The target is a Microbacterium protein, or possibly one domain of it, from the polyketide cyclase / dehydrase and lipid transport family. The site combines strands, loops and helices, with hydrophobic patches set among charged side chains and exposed backbone.

The target sequence: MLGSSVEVHVDRESVAAGDDVVSHAAVVRVRRGARLSAVIEQVSPDVRVAGWSWVVKVDGVTAAVWSVDHGVQLLIADRRVTQKSVTILFRYFLQIDPVWLFARLEQGARPNREALRAEYQAR

The starting binder, a nanobody: QVQLVESGGGLVQAGGSLRLSCAASGFISDSNGNYWYRQAPGKEREWVAAISSNGDYTRYADSVKGRFTISRDNAKNTVYLQMNSLKPEDTAVYYCNVNDFPADDPADSYWGQGTQVTVSA

Here is the predicted structure of the unmutated complex.
């Protein structure tokens, strides 16, 4: 069908040792032309725990923070996704506060989980 | 094995322009983004700009928004940083990197020698 779908190659990091033993990778088809924020929300992690934060990479670029409580907080323009495929990775960032995490990334911090966790704990 | 070569640095007066290049040797970056960083003497390396693997998504540090533009030419396996309206504060060694999976950052071991940008008042 013309104007059909985009293949989203989505994955997420494990949240615990027992979670490490299964693949989380999937291919999800989404409507061509959907906003990037809507695509990220549609493919968001199946592990939905309040207080957890996730750093979202889109085609290799750190593009958003996602959480149950705040949804998608974008670091890049909310463009319509019209390409044939896109790769989205959800990186687990523990219980670092999603709003604080977004602000730090917006200021240009590297998305290094251990460094940001240490900075968050020292605040 | 990843080899990245930065080039295009130099001495320029404030208000001037430079274009940096990052040529990747030995592979095509079809699933990785590309990142520019810089490091001034005595300071930590800071992120400057990022571009997605197909070029559709870009992101800039606040300090360079509106002045710097990142782009890529995948046929040449090269990423560029166009730097306009340069300020003395932009003086640094500029580095590129193709990987930002930074937990346990083995990608940080792939930093090249960088290219020096010096902006005189």
């Amino acid at each position: 069908m013309l104007g059909s779908s985009v293949e989203v190659h989505v994955d997420r990091e494990s949240v615990a040792a027992g979670d490490d033993v299964v693949s989380h990778a999937a291919v999800v088809r989404v409507r061509r032309g959907a906003r990037l924020s809507a695509v990220i929300e549609q493919v968001s992690p199946d592990v939905r725990v309040a207080g957890w934060s996730w750093v979202v990479k889109v085609d290799g670029v750190t593009a958003a923070v996602w959480s149950v409580d705040h949804g998608v907080q974008l670091l890049i323009a909310d463009r319509r996704v019209t390409q044939k495929s896109v790769t989205i990775l959800f990186r687990y960032f523990l219980q670092i506060d999603p709003v604080w995490l977004f602000a730090r990334l917006e200021q240009g911090a590297r998305p290094n989980r251990e460094a940001l966790r240490a900075e968050y704990q020292a605040r | 094995q990843v080899q990245l070569v930065e080039s295009g640095g130099g001495l320029v007066q404030a208000g001037g322009s430079l274009r940096l290049s990052c040529a990747a040797s030995g592979f095509i970056s079809d699933s990785n983004g590309n990142y520019w960083y810089r490091q001034a003497p005595g300071k930590e390396r800071e992120w400057v700009a990022a571009i997605s693997s197909n070029g559709d998504y870009t992101r800039y540090a606040d300090s360079v928004k509106g002045r710097f533009t990142i782009s890529r030419d995948n046929a040449k396996n090269t990423v560029y940083l166009q730097m306009n309206s340069l300020k003395p504060e932009d003086t640094a060694v500029y580095y590129c990197n193709v990987n930002d999976f930074p937990a346990d950052d083995p990608a940080d071991s792939y930093w090249g020698q960088g290219t020096q940008v010096t902006v005189s008042a």

Residues are numbered sequentially along each chain, not by an antibody scheme. Every structure and outcome here is a model's prediction, untested by experiment. All substitutions are in the binder, and each mutant is built from and compared with the reference, the best design so far.

## Tyrosine 57 to glycine

In CDR2, Tyr57 rests against the target's Leu36, Val58, Ile76 and Arg79 and hydrogen-bonds to its Gln83. Is Y57G likely to make the binder stickier?

No, it is predicted to be less sticky, and the model cannot place the mutant reliably. Glycine has no side chain to cover that largely hydrophobic patch or reach Gln83, which probably explains the loss. Tyr57 stays.

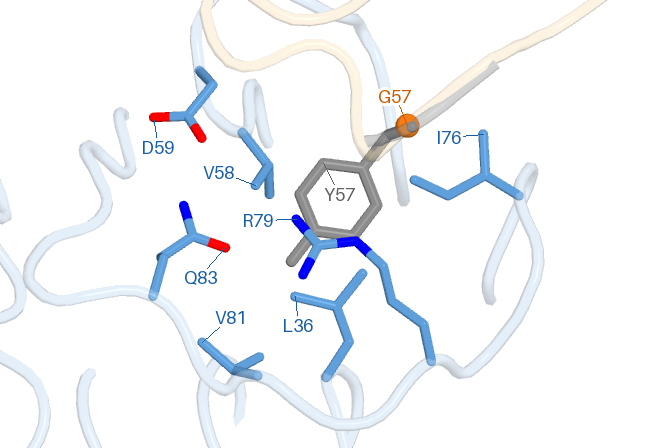
Y57G near target Leu36, Val58, Ile76, Arg79 and Gln83, with the old side chain gray, the new one orange and target residues blue. The close-ups each come from a single predicted structure, whose polar contacts are dashed; the text goes by what most predictions agree on, which may be fewer bonds.

## Glycine 33 to leucine

Gly33 in CDR1 only grazes the target's Asp59 and Gly60. Is G33L bad news for binding?

Yes, the prediction is worse, with no dependable binding position. A glycine this close to the target may leave no room for a side chain, so it is kept.

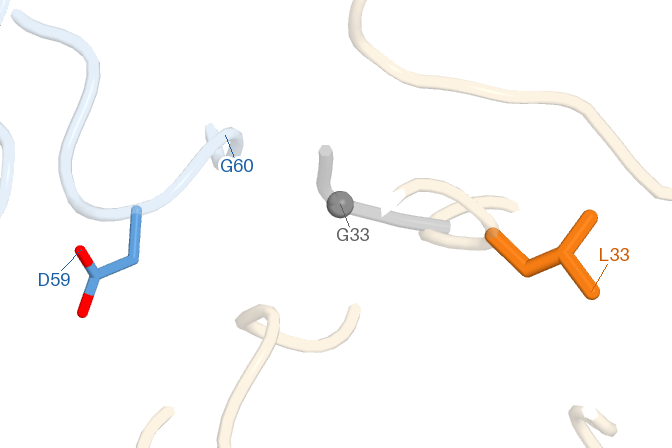
G33L overlaid on the reference pose, beside target Asp59 and Gly60.

## Aspartates 30 and 56

Asp30 in CDR1 has no lasting target contact, while Asp56 in CDR2 makes a backbone hydrogen bond to the target's Arg79. Does D30R with D56I weaken binding?

No, the pair is predicted to strengthen it and enters the reference. Arg30 has no stable partner either, but Ile56 lies against the target's Gln83. The target's Asp59 also gains a hydrogen bond from binder Asn54 and contact with Tyr57. Better packing may help, as may shedding negative charge near Asp59, but the two substitutions cannot be separated here.

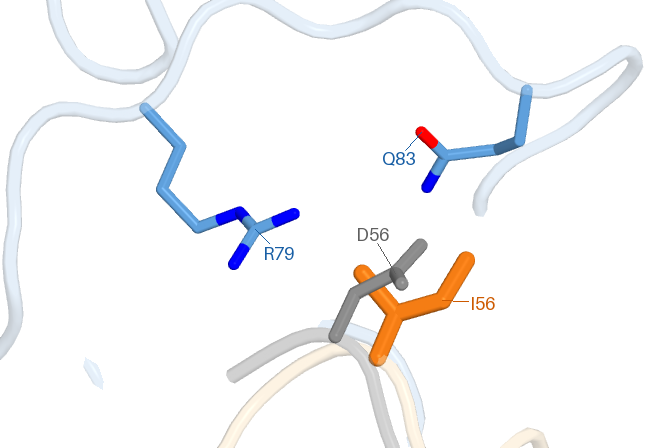
D56I with target Arg79 and Gln83.

## Glycine 33 to asparagine

Gly33 still brushes the target's Asp59 and Gly60. True or false: G33N would favor binding.

False; predicted binding is far worse, and the docking becomes uncertain. A polar side chain is no more welcome than leucine, suggesting a need for glycine's small size or backbone flexibility. The reference stands.

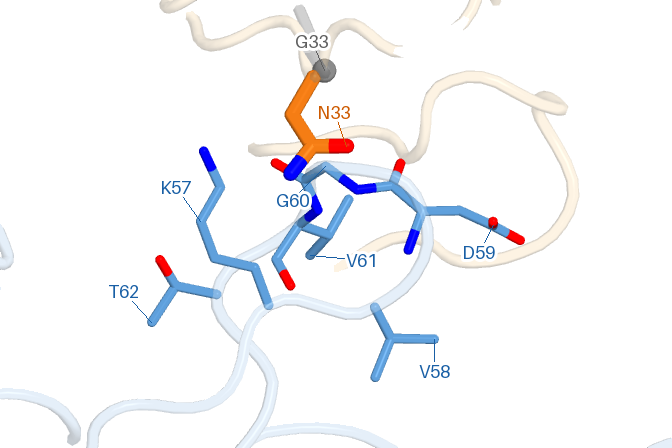
G33N overlaid on the reference pose, along target Lys57 to Thr62.

## Arginine 59 to tryptophan

The binder's Arg59, in CDR2, lies against target Leu75 and Ile76 and hydrogen-bonds to the backbone of target Leu105. What would you expect from R59W?

Expect much weaker binding, with no trustworthy pose. Hydrophobic neighbors might seem to invite tryptophan, but arginine offers both a flexible hydrocarbon stem and a polar tip. A rigid ring probably cannot do both jobs here, and arginine remains.

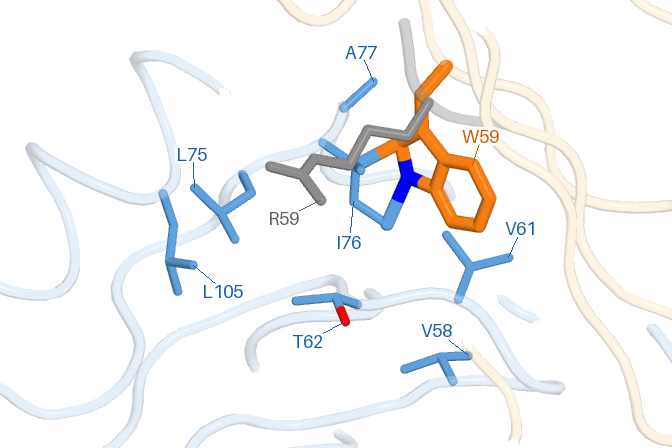
R59W near target Leu75, Ile76 and Leu105.

## Serine 109 to aspartate

Ser109 in CDR3 makes no consistent contact with the target. If we introduce S109D, does binding go down?

No, it is predicted to go up. Asp109 forms a salt bridge with the target's Arg110, so the gain likely comes from giving an idle position a complementary charge. S109D is carried forward.

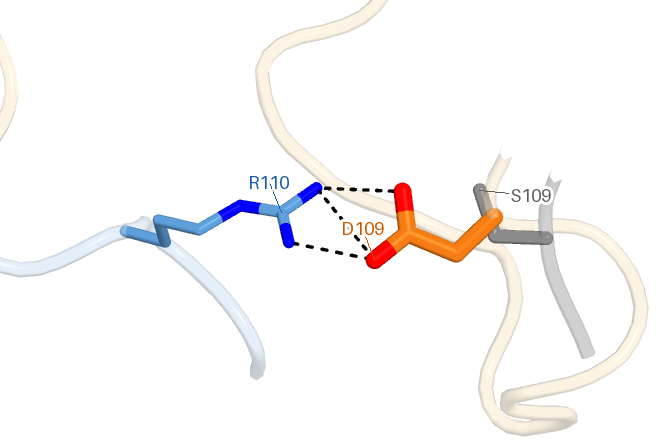
S109D with target Arg110.

## Asparagine 32 and tyrosine 57

Asn32 in CDR1 skims the target's Asp59 and Gly60. Tyr57 now contacts target Leu36, Val58, Asp59, Ile76, Arg79 and Gln83, hydrogen-bonding to the last. Is N32Y with Y57K likely to make the binder stickier?

No, likely far less sticky, and the model finds no convincing arrangement. Losing the aromatic ring is a reasonable suspect given Y57G, though added bulk at position 32 could also hurt. Neither is kept.

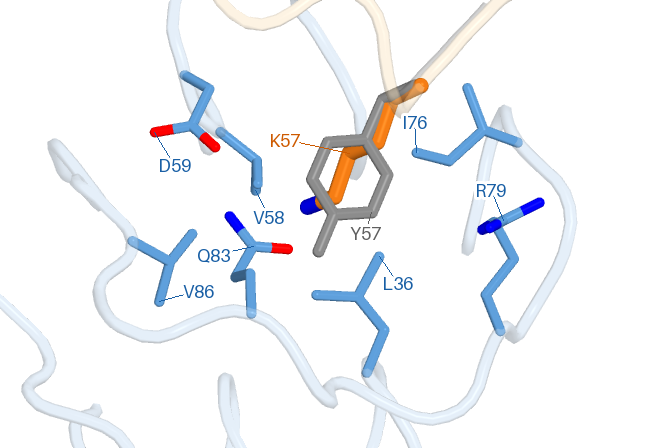
Y57K overlaid on the reference pose, near target Leu36, Val58, Ile76, Arg79 and Gln83.

## Serine 52 to tyrosine

Ser52 in CDR2 sits against the target's Asp59. Would S52Y be bad news for binding?

Yes, very bad news in the prediction, which no longer settles on a pose. Serine presumably fits a space too tight for an aromatic ring, and it stays.

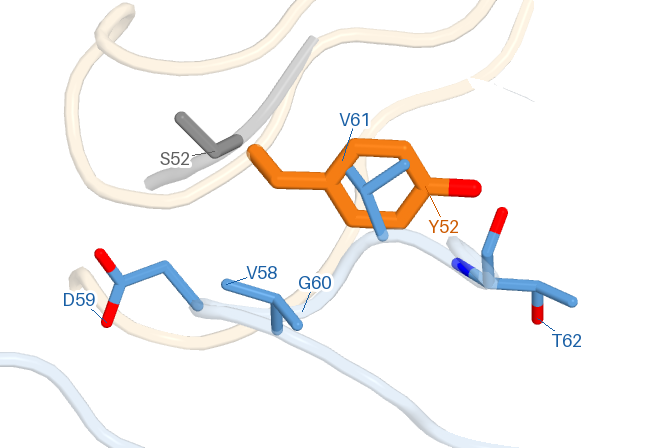
S52Y overlaid on the reference pose, along target Val58 to Thr62.

## Isoleucine 56 to serine

Ile56 leans on the target's Gln83. Does I56S weaken binding?

Yes, the predicted loss is large. Ser56 hydrogen-bonds to Gln83 and binder Ser52 picks up contact with target Val61, but binder Asn54 loses its hydrogen bond to target Asp59. Isoleucine's nonpolar bulk seems worth more here than a new polar bond, perhaps because it steadies the loop. Ile56 is retained.

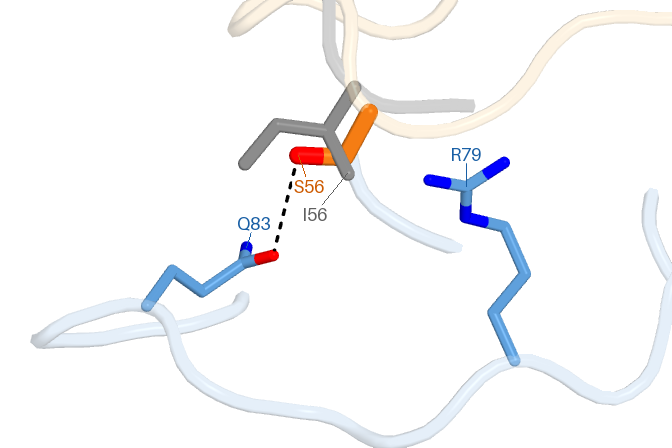
I56S with target Arg79 and Gln83.

## Serine 52 and asparagine 97

Ser52 touches the target's Asp59, and Asn97 in CDR3 only just reaches its Arg110. True or false: S52R with N97L would favor binding.

False; the pair is predicted to disfavor it strongly. The binder adopts a different pose, where Arg52 hydrogen-bonds to the backbone of target Glu106 and Leu97 has no regular partner. Arginine might look a good match for Asp59, but it may simply be too big, as tyrosine seemed to be. N97L could contribute too, and both are dropped.

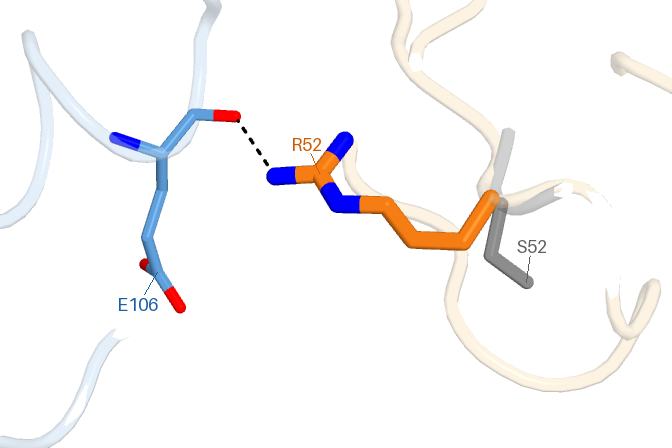
S52R near target Glu106, with the old binder overlaid on the new pose.

## Serine 52 and aspartate 100

Alongside Ser52's contact with target Asp59, Asp100 in CDR3 hydrogen-bonds to target Thr62 and touches Pro111. What would you expect from S52Q with D100G?

Expect far weaker binding, and a pose too uncertain to read. Position 52 again grows while Asp100's side chain disappears, and either could be responsible. The reference is unchanged.

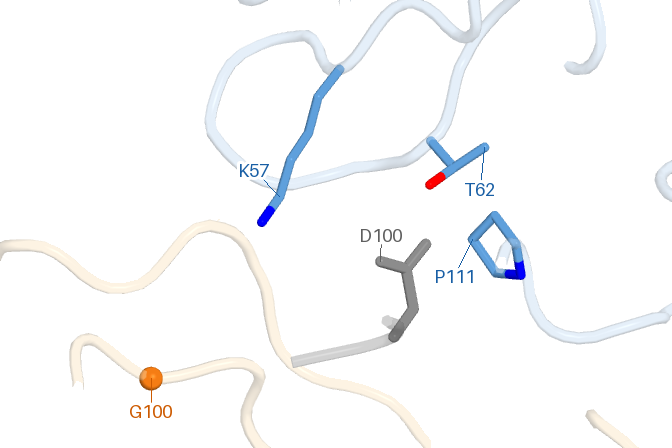
D100G overlaid on the reference pose, near target Lys57, Thr62 and Pro111.

## Asparagine 99 to glutamate

Asn99 in CDR3 makes glancing contact with the target's Lys57 and Arg110. If we introduce N99E, does binding go down?

No, predicted binding holds about steady. Glu99 engages neither positive residue consistently, although binder Ile56 gains contact and a backbone hydrogen bond with target Arg79. An opposite charge nearby is apparently not enough without the geometry to pair. Asn99 stays.

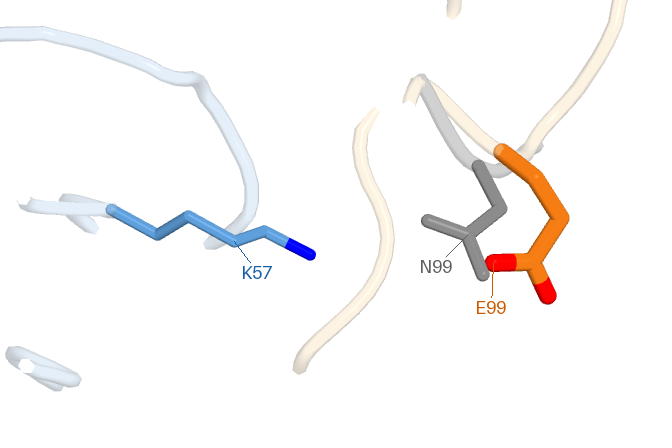
N99E with target Lys57.

## Serine 31 to asparagine

Ser31 in CDR1 lightly touches the target's Lys57 and Gly60. Is S31N likely to make the binder stickier?

Yes, likely stickier, and it joins the reference. Asn31 makes a backbone hydrogen bond to target Lys57. In CDR2, Ser53 adds a hydrogen bond to the backbone of target Asp59, and Asn54 settles against that residue. The substitution may help both loops seat more closely.

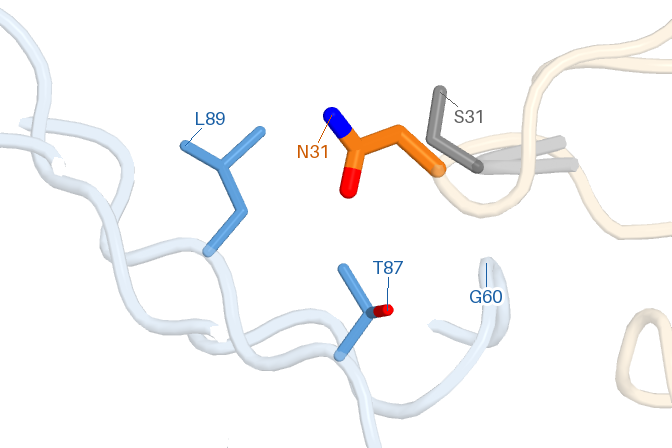
S31N near target Gly60, Thr87 and Leu89.

## Arginine 30 to lysine

Arg30 now grazes the target's His9, Asp59, Gly60 and Thr87. Is R30K bad news for binding?

No, the prediction is neither better nor worse. Lys30 just brushes Asp59, and binder Ser53 loses its recently added hydrogen bond. This peripheral position seems to accept either positive side chain, and the reference keeps arginine.

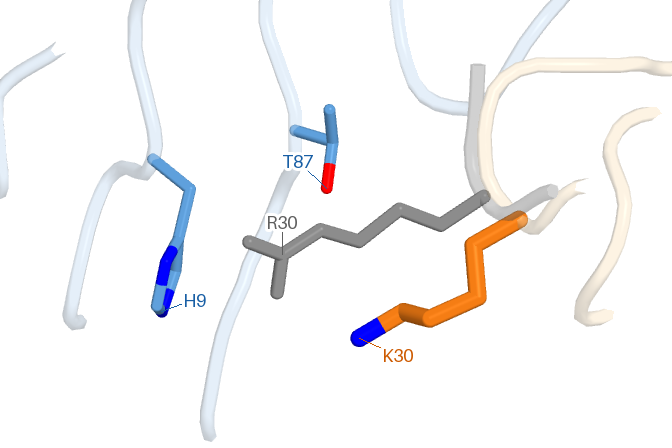
R30K near target His9 and Thr87.

## Positions 33, 35 and 54

Gly33 now shares a backbone-to-backbone hydrogen bond with target Gly60, whose backbone also bonds to Tyr35 in CDR1. Asn54 touches and hydrogen-bonds to target Asp59. Do G33W, Y35F and N54I together weaken binding?

Yes, the predicted drop is large, and no reliable complex emerges. Tryptophan probably crowds position 33, while phenylalanine and isoleucine remove hydrogen-bonding groups. The blame cannot be divided, and none is kept.

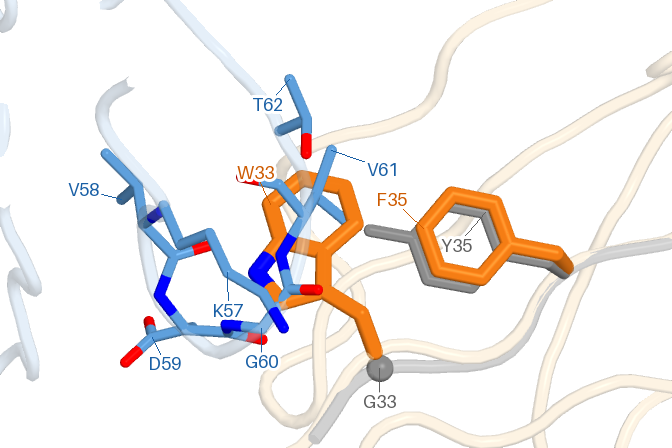
G33W and Y35F overlaid on the reference pose, along target Lys57 to Thr62.

## Isoleucine 56 and phenylalanine 101

Ile56 rests on target Gln83, while Phe101 in CDR3 has faint contact with target Arg91 and Pro111. True or false: I56G with F101W would favor binding.

False; predicted binding is weaker. Trp101 reaches target Leu89, and Gly56 makes a backbone hydrogen bond to target Arg79. However, binder Asn31 loses its bond to Lys57, Asn54 its packing against Asp59, and Tyr57 its packing against Gln83. This echoes the cost of shrinking Ile56 to serine, though tryptophan's own effect is unknown. Both are discarded.

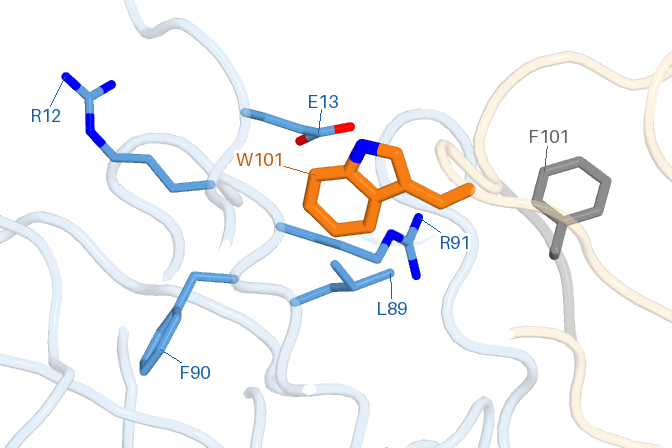
F101W near target Leu89, Phe90 and Arg91, with the old binder overlaid on the new pose.

## Arginine 30 and asparagine 32

Both residues skim the target's Asp59 and Gly60, and Arg30 also brushes its His9 and Thr87. What would you expect from R30G with N32S?

Expect stronger binding; this mutant becomes the reference. Gly30 has no persistent contact, and Ser32 keeps the same light touch as asparagine, so the contacts do not explain the gain.

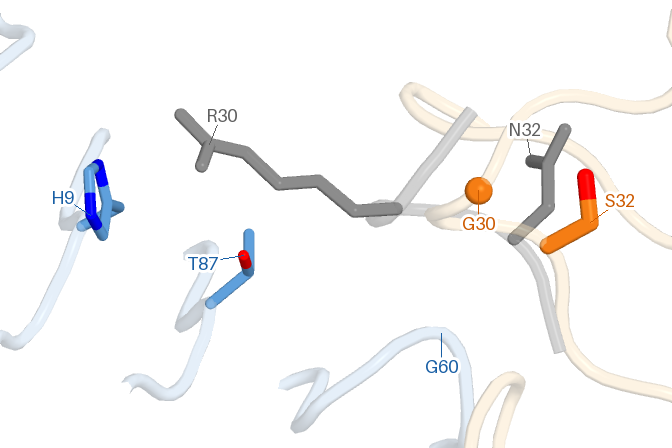
R30G and N32S near target His9, Gly60 and Thr87.

## Positions 30, 54 and 102

Gly30 has no steady partner, Asn54 contacts and hydrogen-bonds to target Asp59, and Pro102 in CDR3 grazes target Leu89. If we introduce G30R, N54S and P102T, does binding go down?

No, it is predicted to go up, and all three are kept. Arg30 forms a backbone-to-backbone hydrogen bond with target Gly60, and Ser54 preserves the interactions with Asp59. Thr102 lightly touches target Glu13, Lys57, Leu89 and Arg91, while binder Phe101 gains contact with target Arg110. Replacing proline may let CDR3 adjust, but no single substitution can claim the credit.

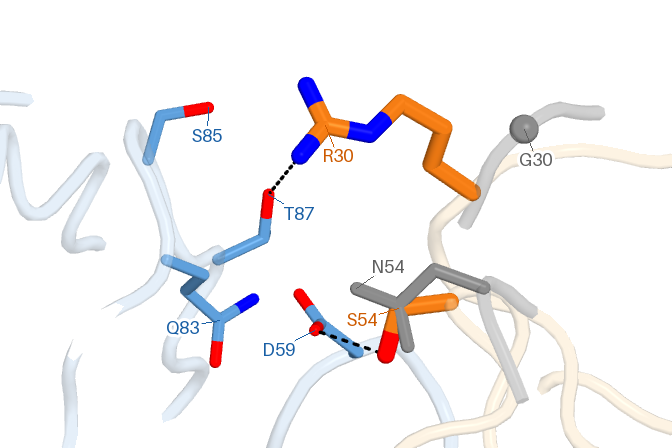
N54S and G30R near target Asp59, Gln83, Ser85 and Thr87.

## The resulting design

That last mutant is the best overall: QVQLVESGGGLVQAGGSLRLSCAASGFISRNSGNYWYRQAPGKEREWVAAISSSGIYTRYADSVKGRFTISRDNAKNTVYLQMNSLKPEDTAVYYCNVNDFTADDPADDYWGQGTQVTVSA

It carries D30R, S31N, N32S, N54S, D56I, P102T and S109D. Its predicted binding is far better than that of the starting design, and its interface is modelled with confidence.

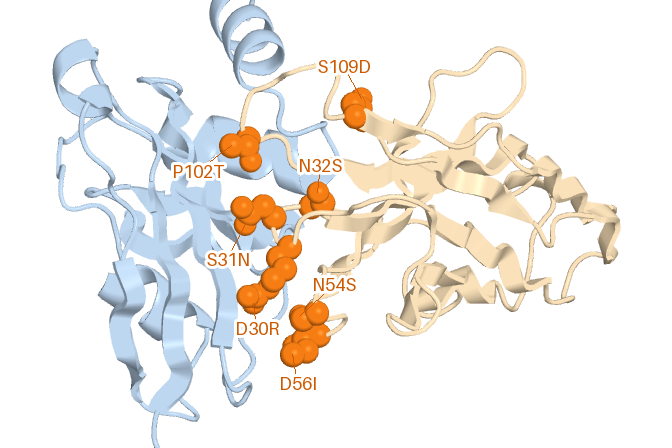
The final complex, with the target pale blue, the binder pale orange and side chains that differ from the start as orange spheres.

## What this target wants

The predictions favor a close, hydrogen-bonded fit around the target's Lys57 to Val61. Binder Arg30, Asn31, Gly33 and Ser53 all form backbone hydrogen bonds there, while Tyr35 rests on Val61. Keep glycine at 33, a small serine at 52, and a small polar side chain at 54 to bond with target Asp59.

Beside this stretch, the predictions favor larger CDR2 side chains: nonpolar Ile56 against target Arg79 and Gln83, aromatic Tyr57 over the Leu36, Val58 and Ile76 patch, and flexible Arg59 reaching the backbone of target Leu105.

The target's arginines suit well-placed acids. Binder Asp109 pairs with Arg110, which also contacts Phe101 and framework residues Tyr37 and Trp111. Binder Asp104 pairs with Arg91 and framework Trp47 rests on target Gly108, though neither was varied.

The predictions argue against enlarging positions 33 or 52, shrinking 56, replacing Tyr57 or putting tryptophan at 59. They also give no reward for a charge that finds no partner, as at position 99.